Substitutions in a nanobody designed against phloem sap 13 kDa protein 1

The starting design was a 118-residue nanobody modelled against phloem sap 13 kDa protein 1 from Mesangiospermae, with all three CDRs and part of its framework gathered around a tryptophan on a target loop. All structures and binding outcomes here were computed, not measured.

Target sequence: MGQLFSSPAADEGNSPVVAIHSENAWNDHWKSHKDSSKLMVIDFSASWCGPCRFIEPAFKAMAAKYTDVVFVKIDVDELSEVAQQWQVQAMPTFVLVKGGSEVGRVVGAKKDELEKKIEQLRA

Starting binder: EVQLVESGGGLVQPGGSLTLSCAASGFGSRIIGGAWYRQAPGKKRELVAGVISPDDTKYMDSVKGRFTISRDNAKNSVYLQMNSLRAEDTAVYYCAAEGPFDADKNYWGQGTLVTVSS

Computed backbone of the complex, before any changes:
Amino acid sequence: MGQLFSSPAADEGNSPVVAIHSENAWNDHWKSHKDSSKLMVIDFSASWCGPCRFIEPAFKAMAAKYTDVVFVKIDVDELSEVAQQWQVQAMPTFVLVKGGSEVGRVVGAKKDELEKKIEQLRA
Amino acid sequence: EVQLVESGGGLVQPGGSLTLSCAASGFGSRIIGGAWYRQAPGKKRELVAGVISPDDTKYMDSVKGRFTISRDNAKNSVYLQMNSLRAEDTAVYYCAAEGPFDADKNYWGQGTLVTVSS
Repeated sequence: MGQLFSSPAADEGNSPVVAIHSENAWNDHWKSHKDSSKLMVIDFSASWCGPCRFIEPAFKAMAAKYTDVVFVKIDVDELSEVAQQWQVQAMPTFVLVKGGSEVGRVVGAKKDELEKKIEQLRA
Repeated sequence: EVQLVESGGGLVQPGGSLTLSCAASGFGSRIIGGAWYRQAPGKKRELVAGVISPDDTKYMDSVKGRFTISRDNAKNSVYLQMNSLRAEDTAVYYCAAEGPFDADKNYWGQGTLVTVSS
């Protein structure tokens, strides 16, 4: 009796990581974040990036653990102008943003360093 | 010092074939991901193909079925086999690669020119 039905499709509906696929979706998300006090972590990745695949399970686990933090994924080949605006030159790059300003950055698949920065900056 | 050296570009007639090679050195270990990008005059650089493993590749739509990306771990190299070349494939082709542990920047080659001319 207490069990809820799952959604009709399990495409990306249960992932706590928000995948952004268009400039319009990015702009809308950014406008929402600028007024928030929450930390946002942006994963800039590419489809051919082995280290990106390696860290992806850890990134998803962090998103499930730090429910007070917004986790976003952007493919740099899909949203190249957004990646350029953030001066992303290597994948993965994690940009940490609070109140519309970059407050930290981790370049490379350095999961322990990333989680440490999230803990420091989410308060 | 990390270096990516492209070779294999040149002038070819429509319908022809070329093999691009990208030799990686100075990474300290084998590369774990590789890609080919291209940039035609006046256009943005675009991903052509990417490879992590033989079963994990990606291609832009316009090259699917004509181009094949691959890696040779023994030579620490990435290859792009280009078949059925068209005029619109004319561009400077750039190799990109990542190592396994210190990916604090992507590495790019100097580029190799491919000209497809009727």

Numbering runs sequentially along each chain and follows no antibody scheme. Binder residues Ala35, Tyr37, Leu47, Ile52, Ala96 and Glu98 surrounded target Trp48. Binder Lys44 and Asp56 formed salt bridges with target Glu81 and Arg53, respectively, while CDR3 reached target Ala90, Met91 and Val107. Each design was made from, and compared with, the best so far, called the parent sequence. All substitutions were in the binder.

The first design, I52P, replaced a CDR2 isoleucine resting against target Trp48 and Gly50. It was predicted to bind less avidly than the parent sequence and was dropped. No reliable binding pose emerged. Proline probably gave up useful side-chain packing, and may also have strained the loop.

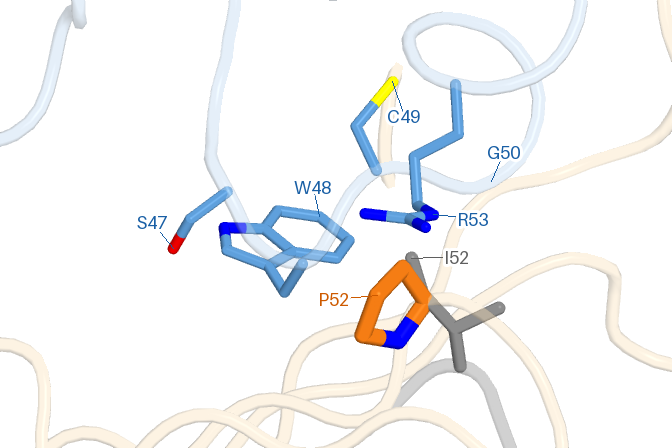
I52P near target Trp48, Gly50 and Arg53, with the old side chain gray, the new one orange and target residues blue. The close-ups each come from a single predicted structure, whose polar contacts are dashed; some don't hold up in repeat predictions, and the text doesn't count them.

E98Q changed a CDR3 glutamate lying against target Trp48 and Pro51. With it, the binder appeared to bind more tightly in the model, and this became the parent sequence. Gln98 still touched target Trp48 and now hydrogen-bonded to the backbone of target Met91. An amide can donate hydrogen bonds and costs less to bury than a carboxylate, which may explain the gain.

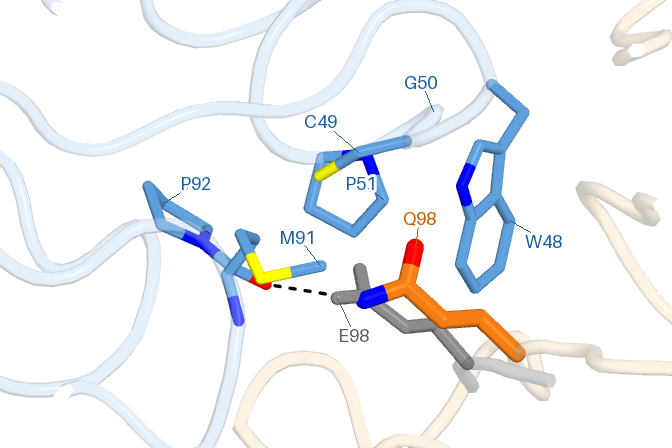
E98Q beside target Trp48, Pro51 and Met91.

Next came G34I in CDR1 and A96F in CDR3, where the glycine had grazed target Trp48 and the alanine sat against it. The predicted affinity trailed the parent's by a wide margin, and neither was kept. Phe96 reached target Trp48 and Met91, Ile34 made little contact, and binder Leu47 and Phe101 picked up target Trp48 and Pro51, respectively. The added bulk may have crowded the site despite these contacts.

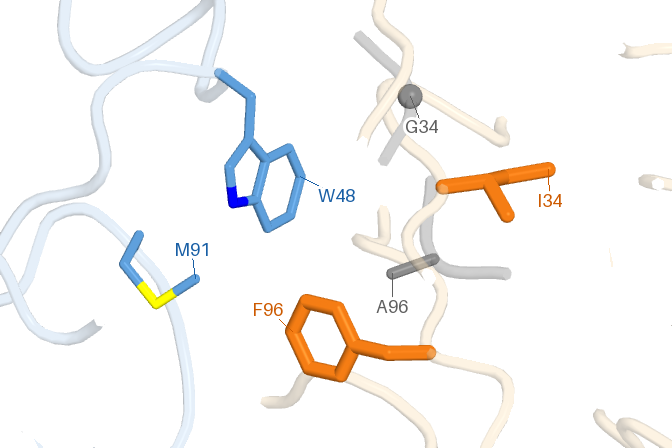
G34I and A96F with target Trp48 and Met91.

A35L in CDR1 and N106H in CDR3 replaced two residues that both touched target Trp48 in the parent sequence. Introducing them was expected to weaken binding greatly, so the parent stood. The variant could not be placed on the target with confidence, and this design alone could not show which substitution was responsible.

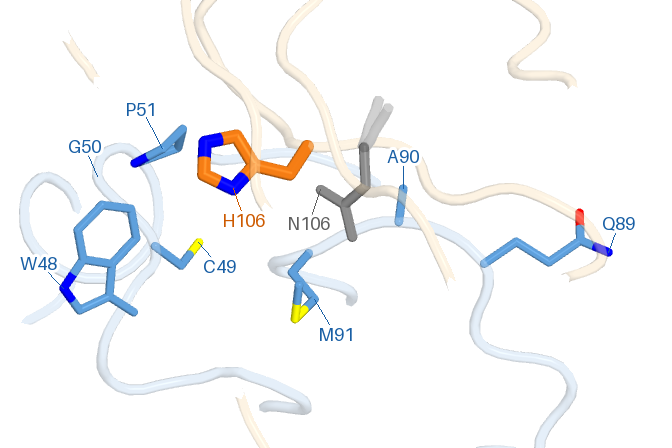
N106H near target Trp48, Ala90 and Met91.

I52Q altered the CDR2 isoleucine, which now contacted target Trp48, Cys49, Gly50 and Arg53. The modelling suggested a far less potent binder, and it was discarded. There was no dependable pose to inspect, but a flexible, polar glutamine was plausibly a poor replacement for a branched hydrocarbon beside the tryptophan ring.

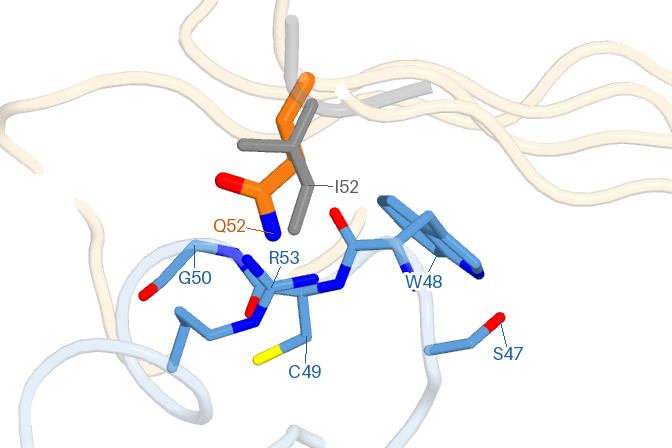
I52Q with target Trp48, Cys49, Gly50 and Arg53.

N106I replaced the CDR3 asparagine next to target Trp48. The predicted outcome was a gain of affinity, and the substitution was carried forward. Ile106 lay against both target Trp48 and Met91, nonpolar side chains that probably favored a hydrophobic neighbor. Binder Leu47 also gained contact with target Trp48, while binder Asp104 met target Gly108 and formed a backbone-to-backbone hydrogen bond with target Met91.

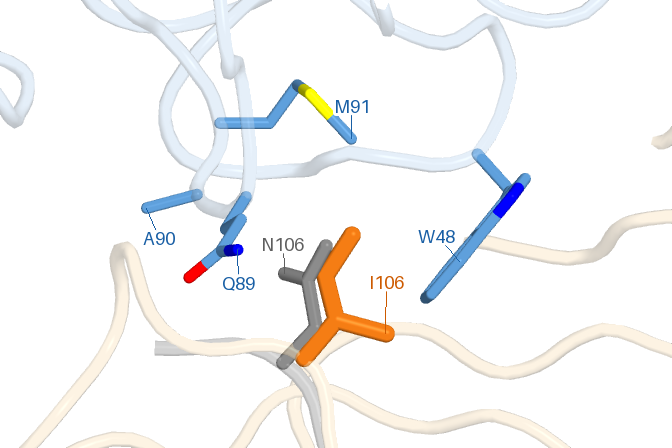
N106I beside target Trp48 and Met91.

A35L was then made alone, enlarging the CDR1 alanine that faced target Trp48. This variant was predicted to bind far less avidly than the parent sequence and was set aside. It gave no convincing complex. Leucine here was enough to do the damage, most likely by occupying space that the tryptophan needed.

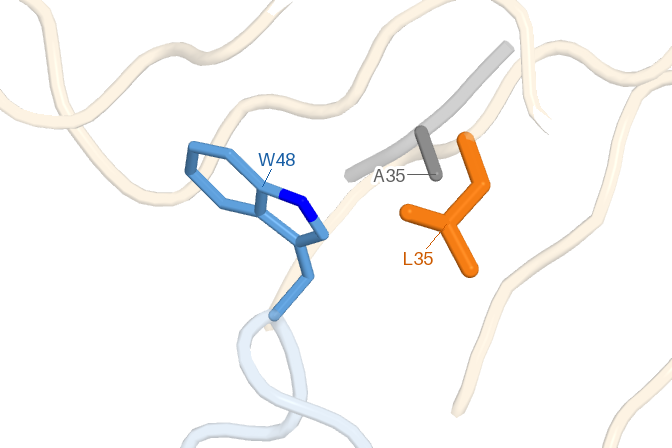
A35L next to target Trp48.

D56E and Q98W came together. Asp56 in CDR2 had paired with target Arg53, and Gln98 had touched target Trp48 and bonded to the target Met91 backbone. The modelled binder appeared to bind much less tightly, and both were rejected. Glu56 kept the salt bridge, whereas Trp98 spread over target Trp48, Cys49, Pro51 and Met91 but lost the hydrogen bond. That cast suspicion on Q98W, although neither change was tested alone.

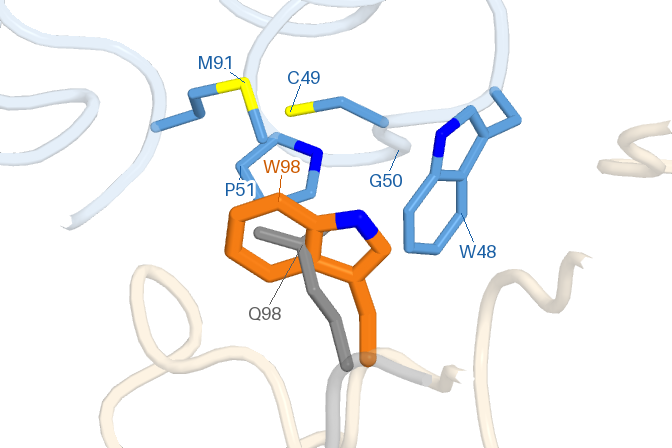
Q98W among target Trp48, Cys49, Pro51 and Met91.

A96Y replaced the CDR3 alanine bordering target Trp48. Its computed affinity fell far short of the parent's, so alanine stayed. Tyr96 contacted target Trp48 and Met91, but binder Gln98 traded target Trp48 for Pro51, and binder Asp104 lost its bond to target Met91 and its contact with target Gly108. A ring here seemed to displace its neighbors, consistent with the earlier design containing A96F.

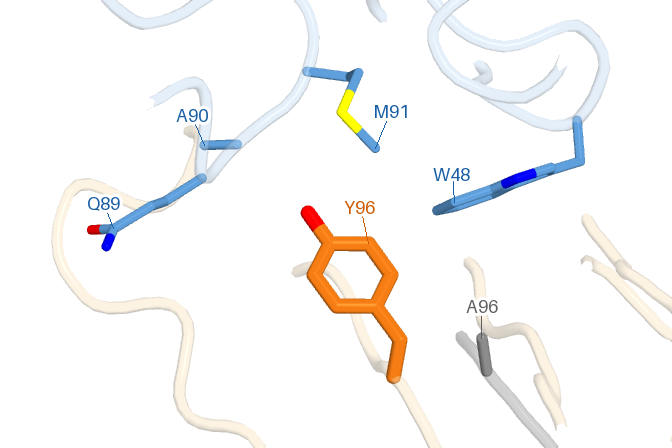
A96Y with target Trp48, Ala90 and Met91.

D104I changed a CDR3 aspartate that touched target Ala90, Val107 and Gly108 and shared a backbone hydrogen bond with target Met91. Binding was expected to stay about the same, and the parent sequence was retained. Ile104 preserved those interactions and added packing against target Met91, while binder Gln98 lost contact with target Trp48. Extra hydrophobic surface here apparently brought no net benefit.

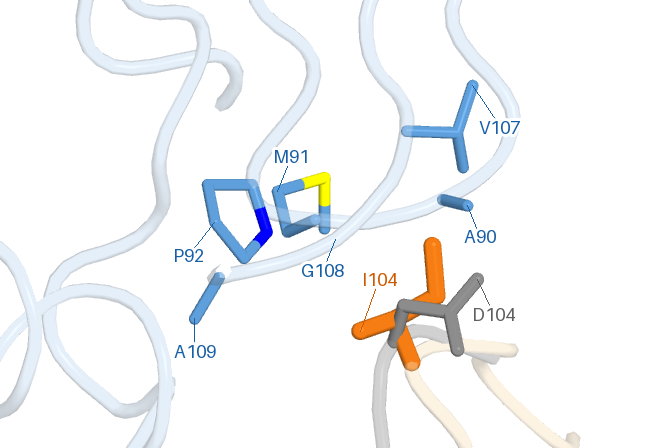
D104I near target Ala90, Met91, Val107 and Gly108.

G50N added a side chain to the binder's own Gly50, a CDR2 residue that only brushed target Trp48. It was predicted to render the binder far less potent and was not kept. The model found no trustworthy pose. Glycine may have mattered for the room it left or the backbone shape it allowed.

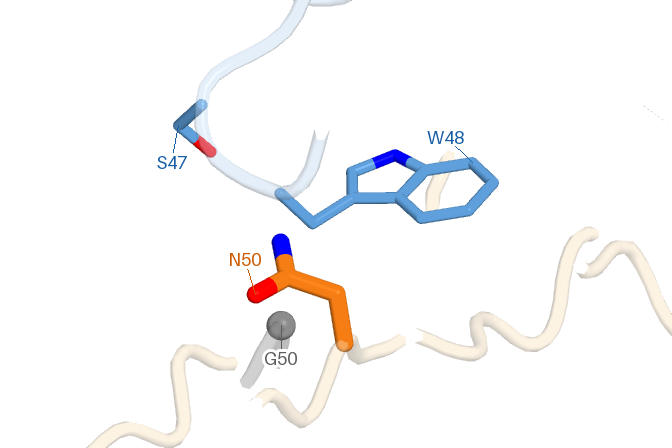
Binder substitution G50N beside target Ser47 and Trp48.

I52T replaced the CDR2 isoleucine, by then lying against target Trp48 and Arg53. The prediction was a loss of affinity, and isoleucine remained. Thr52 reached target Trp48 but no longer Arg53, binder Leu47 lost target Trp48, and binder Gln98 gained target Pro51. Threonine is branched like isoleucine but smaller and more polar. Like proline and glutamine, it probably could not supply the same nonpolar surface.

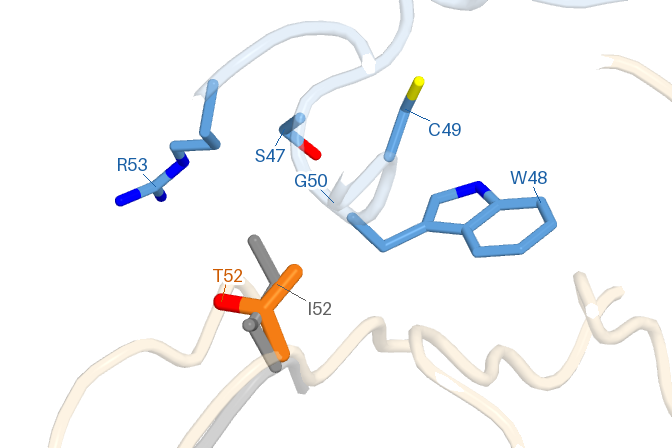
I52T with target Trp48 and Arg53.

A103P and D104S changed adjacent CDR3 residues. The alanine had touched target Pro51, and the aspartate had met target Ala90, Val107 and Gly108 while bonding to target Met91. The variant was predicted to bind more avidly and became the parent sequence. Pro103 only skimmed target Pro51 and Met91, Ser104 kept just the backbone bond, and binder Gln98 gained target Pro51. These contacts did not readily explain the improvement, though proline may have stiffened the loop.

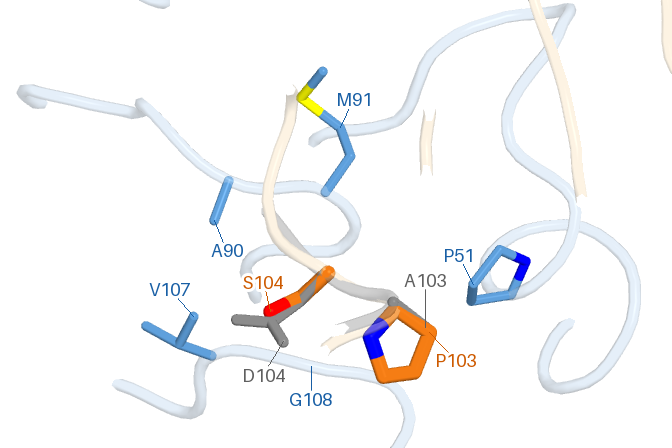
A103P and D104S near target Pro51, Met91 and Val107.

S104D put aspartate back in place of the serine, whose backbone bonded to target Met91, while leaving Pro103 in the binder. The computed affinity trailed the parent's, so serine was kept. Asp104 held the same bond and added contact with target Ala90. Serine was thus preferred alongside Pro103, perhaps because a small, uncharged side chain was easier to accommodate.

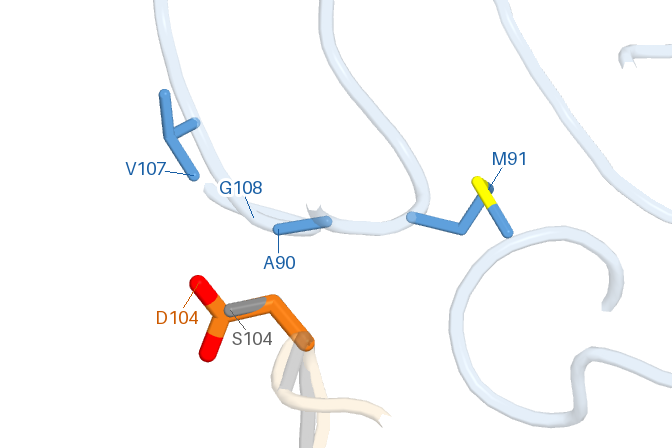
S104D beside target Ala90 and Met91.

G50M and I106Y replaced the CDR2 glycine at the edge of target Trp48 and the CDR3 isoleucine against target Trp48 and Met91. Together they were expected to weaken binding sharply, and the parent sequence was unchanged. No pose was reliable enough to interpret. Crowding at binder position 50 would fit the G50N result, but the tyrosine could also have contributed.

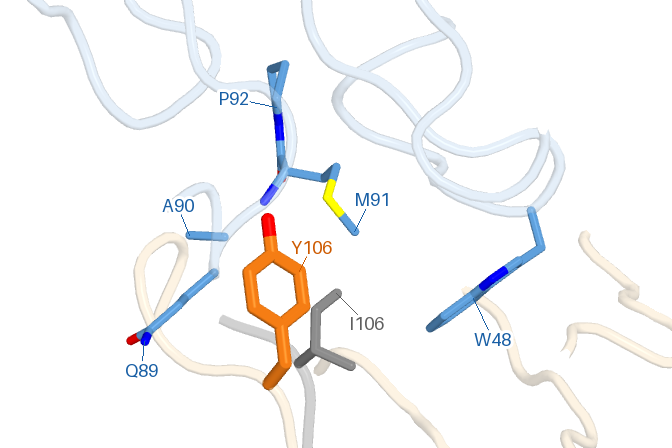
I106Y laid onto the earlier design's pose, near target Trp48, Ala90 and Met91.

G33S changed a CDR1 glycine in marginal contact with target Trp48. The prediction pointed to a more potent binder, and this became the parent sequence. Ser33 nestled against target Trp48 and hydrogen-bonded to its backbone, while binder Gln98 gained a bond to the backbone of target Gly50. Serine was probably small enough to fit while offering the target loop a polar partner.

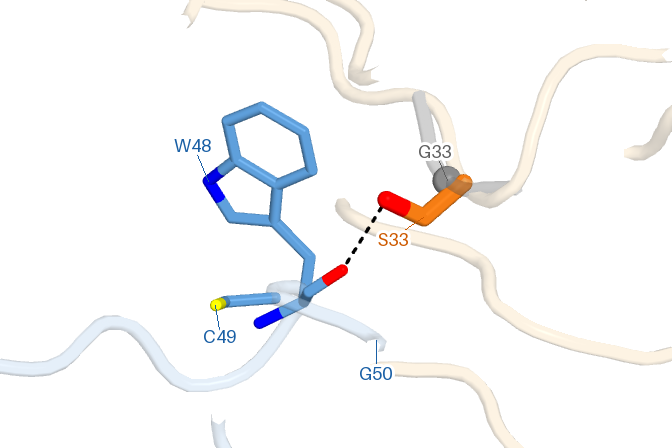
G33S with target Trp48, Cys49 and Gly50.

G34A added a methyl group to the neighboring CDR1 glycine, which scarcely met target Trp48. The modelled binder appeared to bind about as tightly as before, and glycine was retained. Ala34 made equally little contact, suggesting that the methyl was tolerated but had nothing to grip.

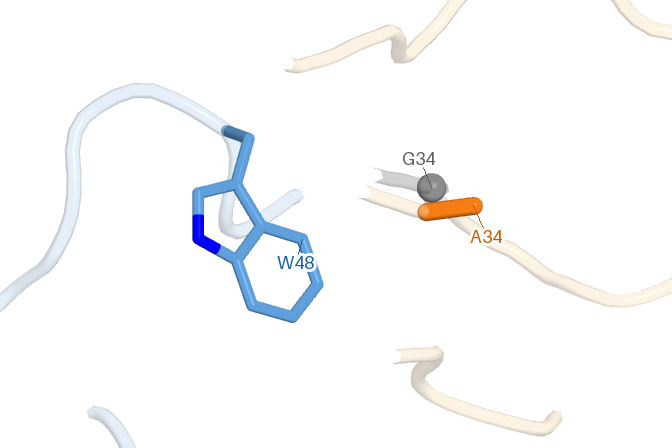
G34A near target Trp48.

The best design overall carried G33S, E98Q, A103P, D104S and N106I. It was predicted to bind far better than the starting design, and its interface was modelled with confidence.

Final binder: EVQLVESGGGLVQPGGSLTLSCAASGFGSRIISGAWYRQAPGKKRELVAGVISPDDTKYMDSVKGRFTISRDNAKNSVYLQMNSLRAEDTAVYYCAAQGPFDPSKIYWGQGTLVTVSS

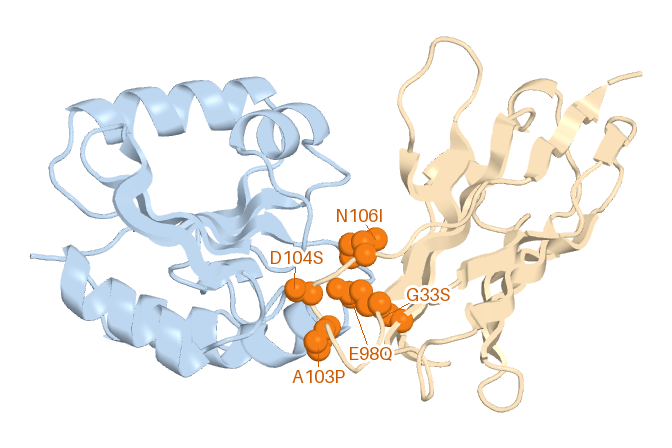
The final complex, with the target pale blue, the binder pale orange and side chains that differ from the start as orange spheres.

For this target, the predictions favored a binder that enclosed target Trp48 without crowding it. That meant keeping binder Ala35, Ala96 and Gly50 small, with branched hydrophobic isoleucines at binder positions 52 and 106. They also favored hydrogen bonds to the target's backbone, from binder Ser33 to target Trp48, from the neutral amide of binder Gln98 to target Gly50 and Met91, and from the main chain of binder Ser104, next to Pro103, to target Met91.

Around that core, binder Tyr37 and Leu47 met target Trp48 and Asp77, binder Lys58 touched target Ser47, and binder Lys44 and Asp56 kept their salt bridges, though none of these was varied alone. The predictions argued against enlarging the small residues at binder positions 35, 50 and 96, against proline or polar replacements for binder Ile52, and against designs that gained bulky contacts while giving up a hydrogen bond to the backbone of target Met91.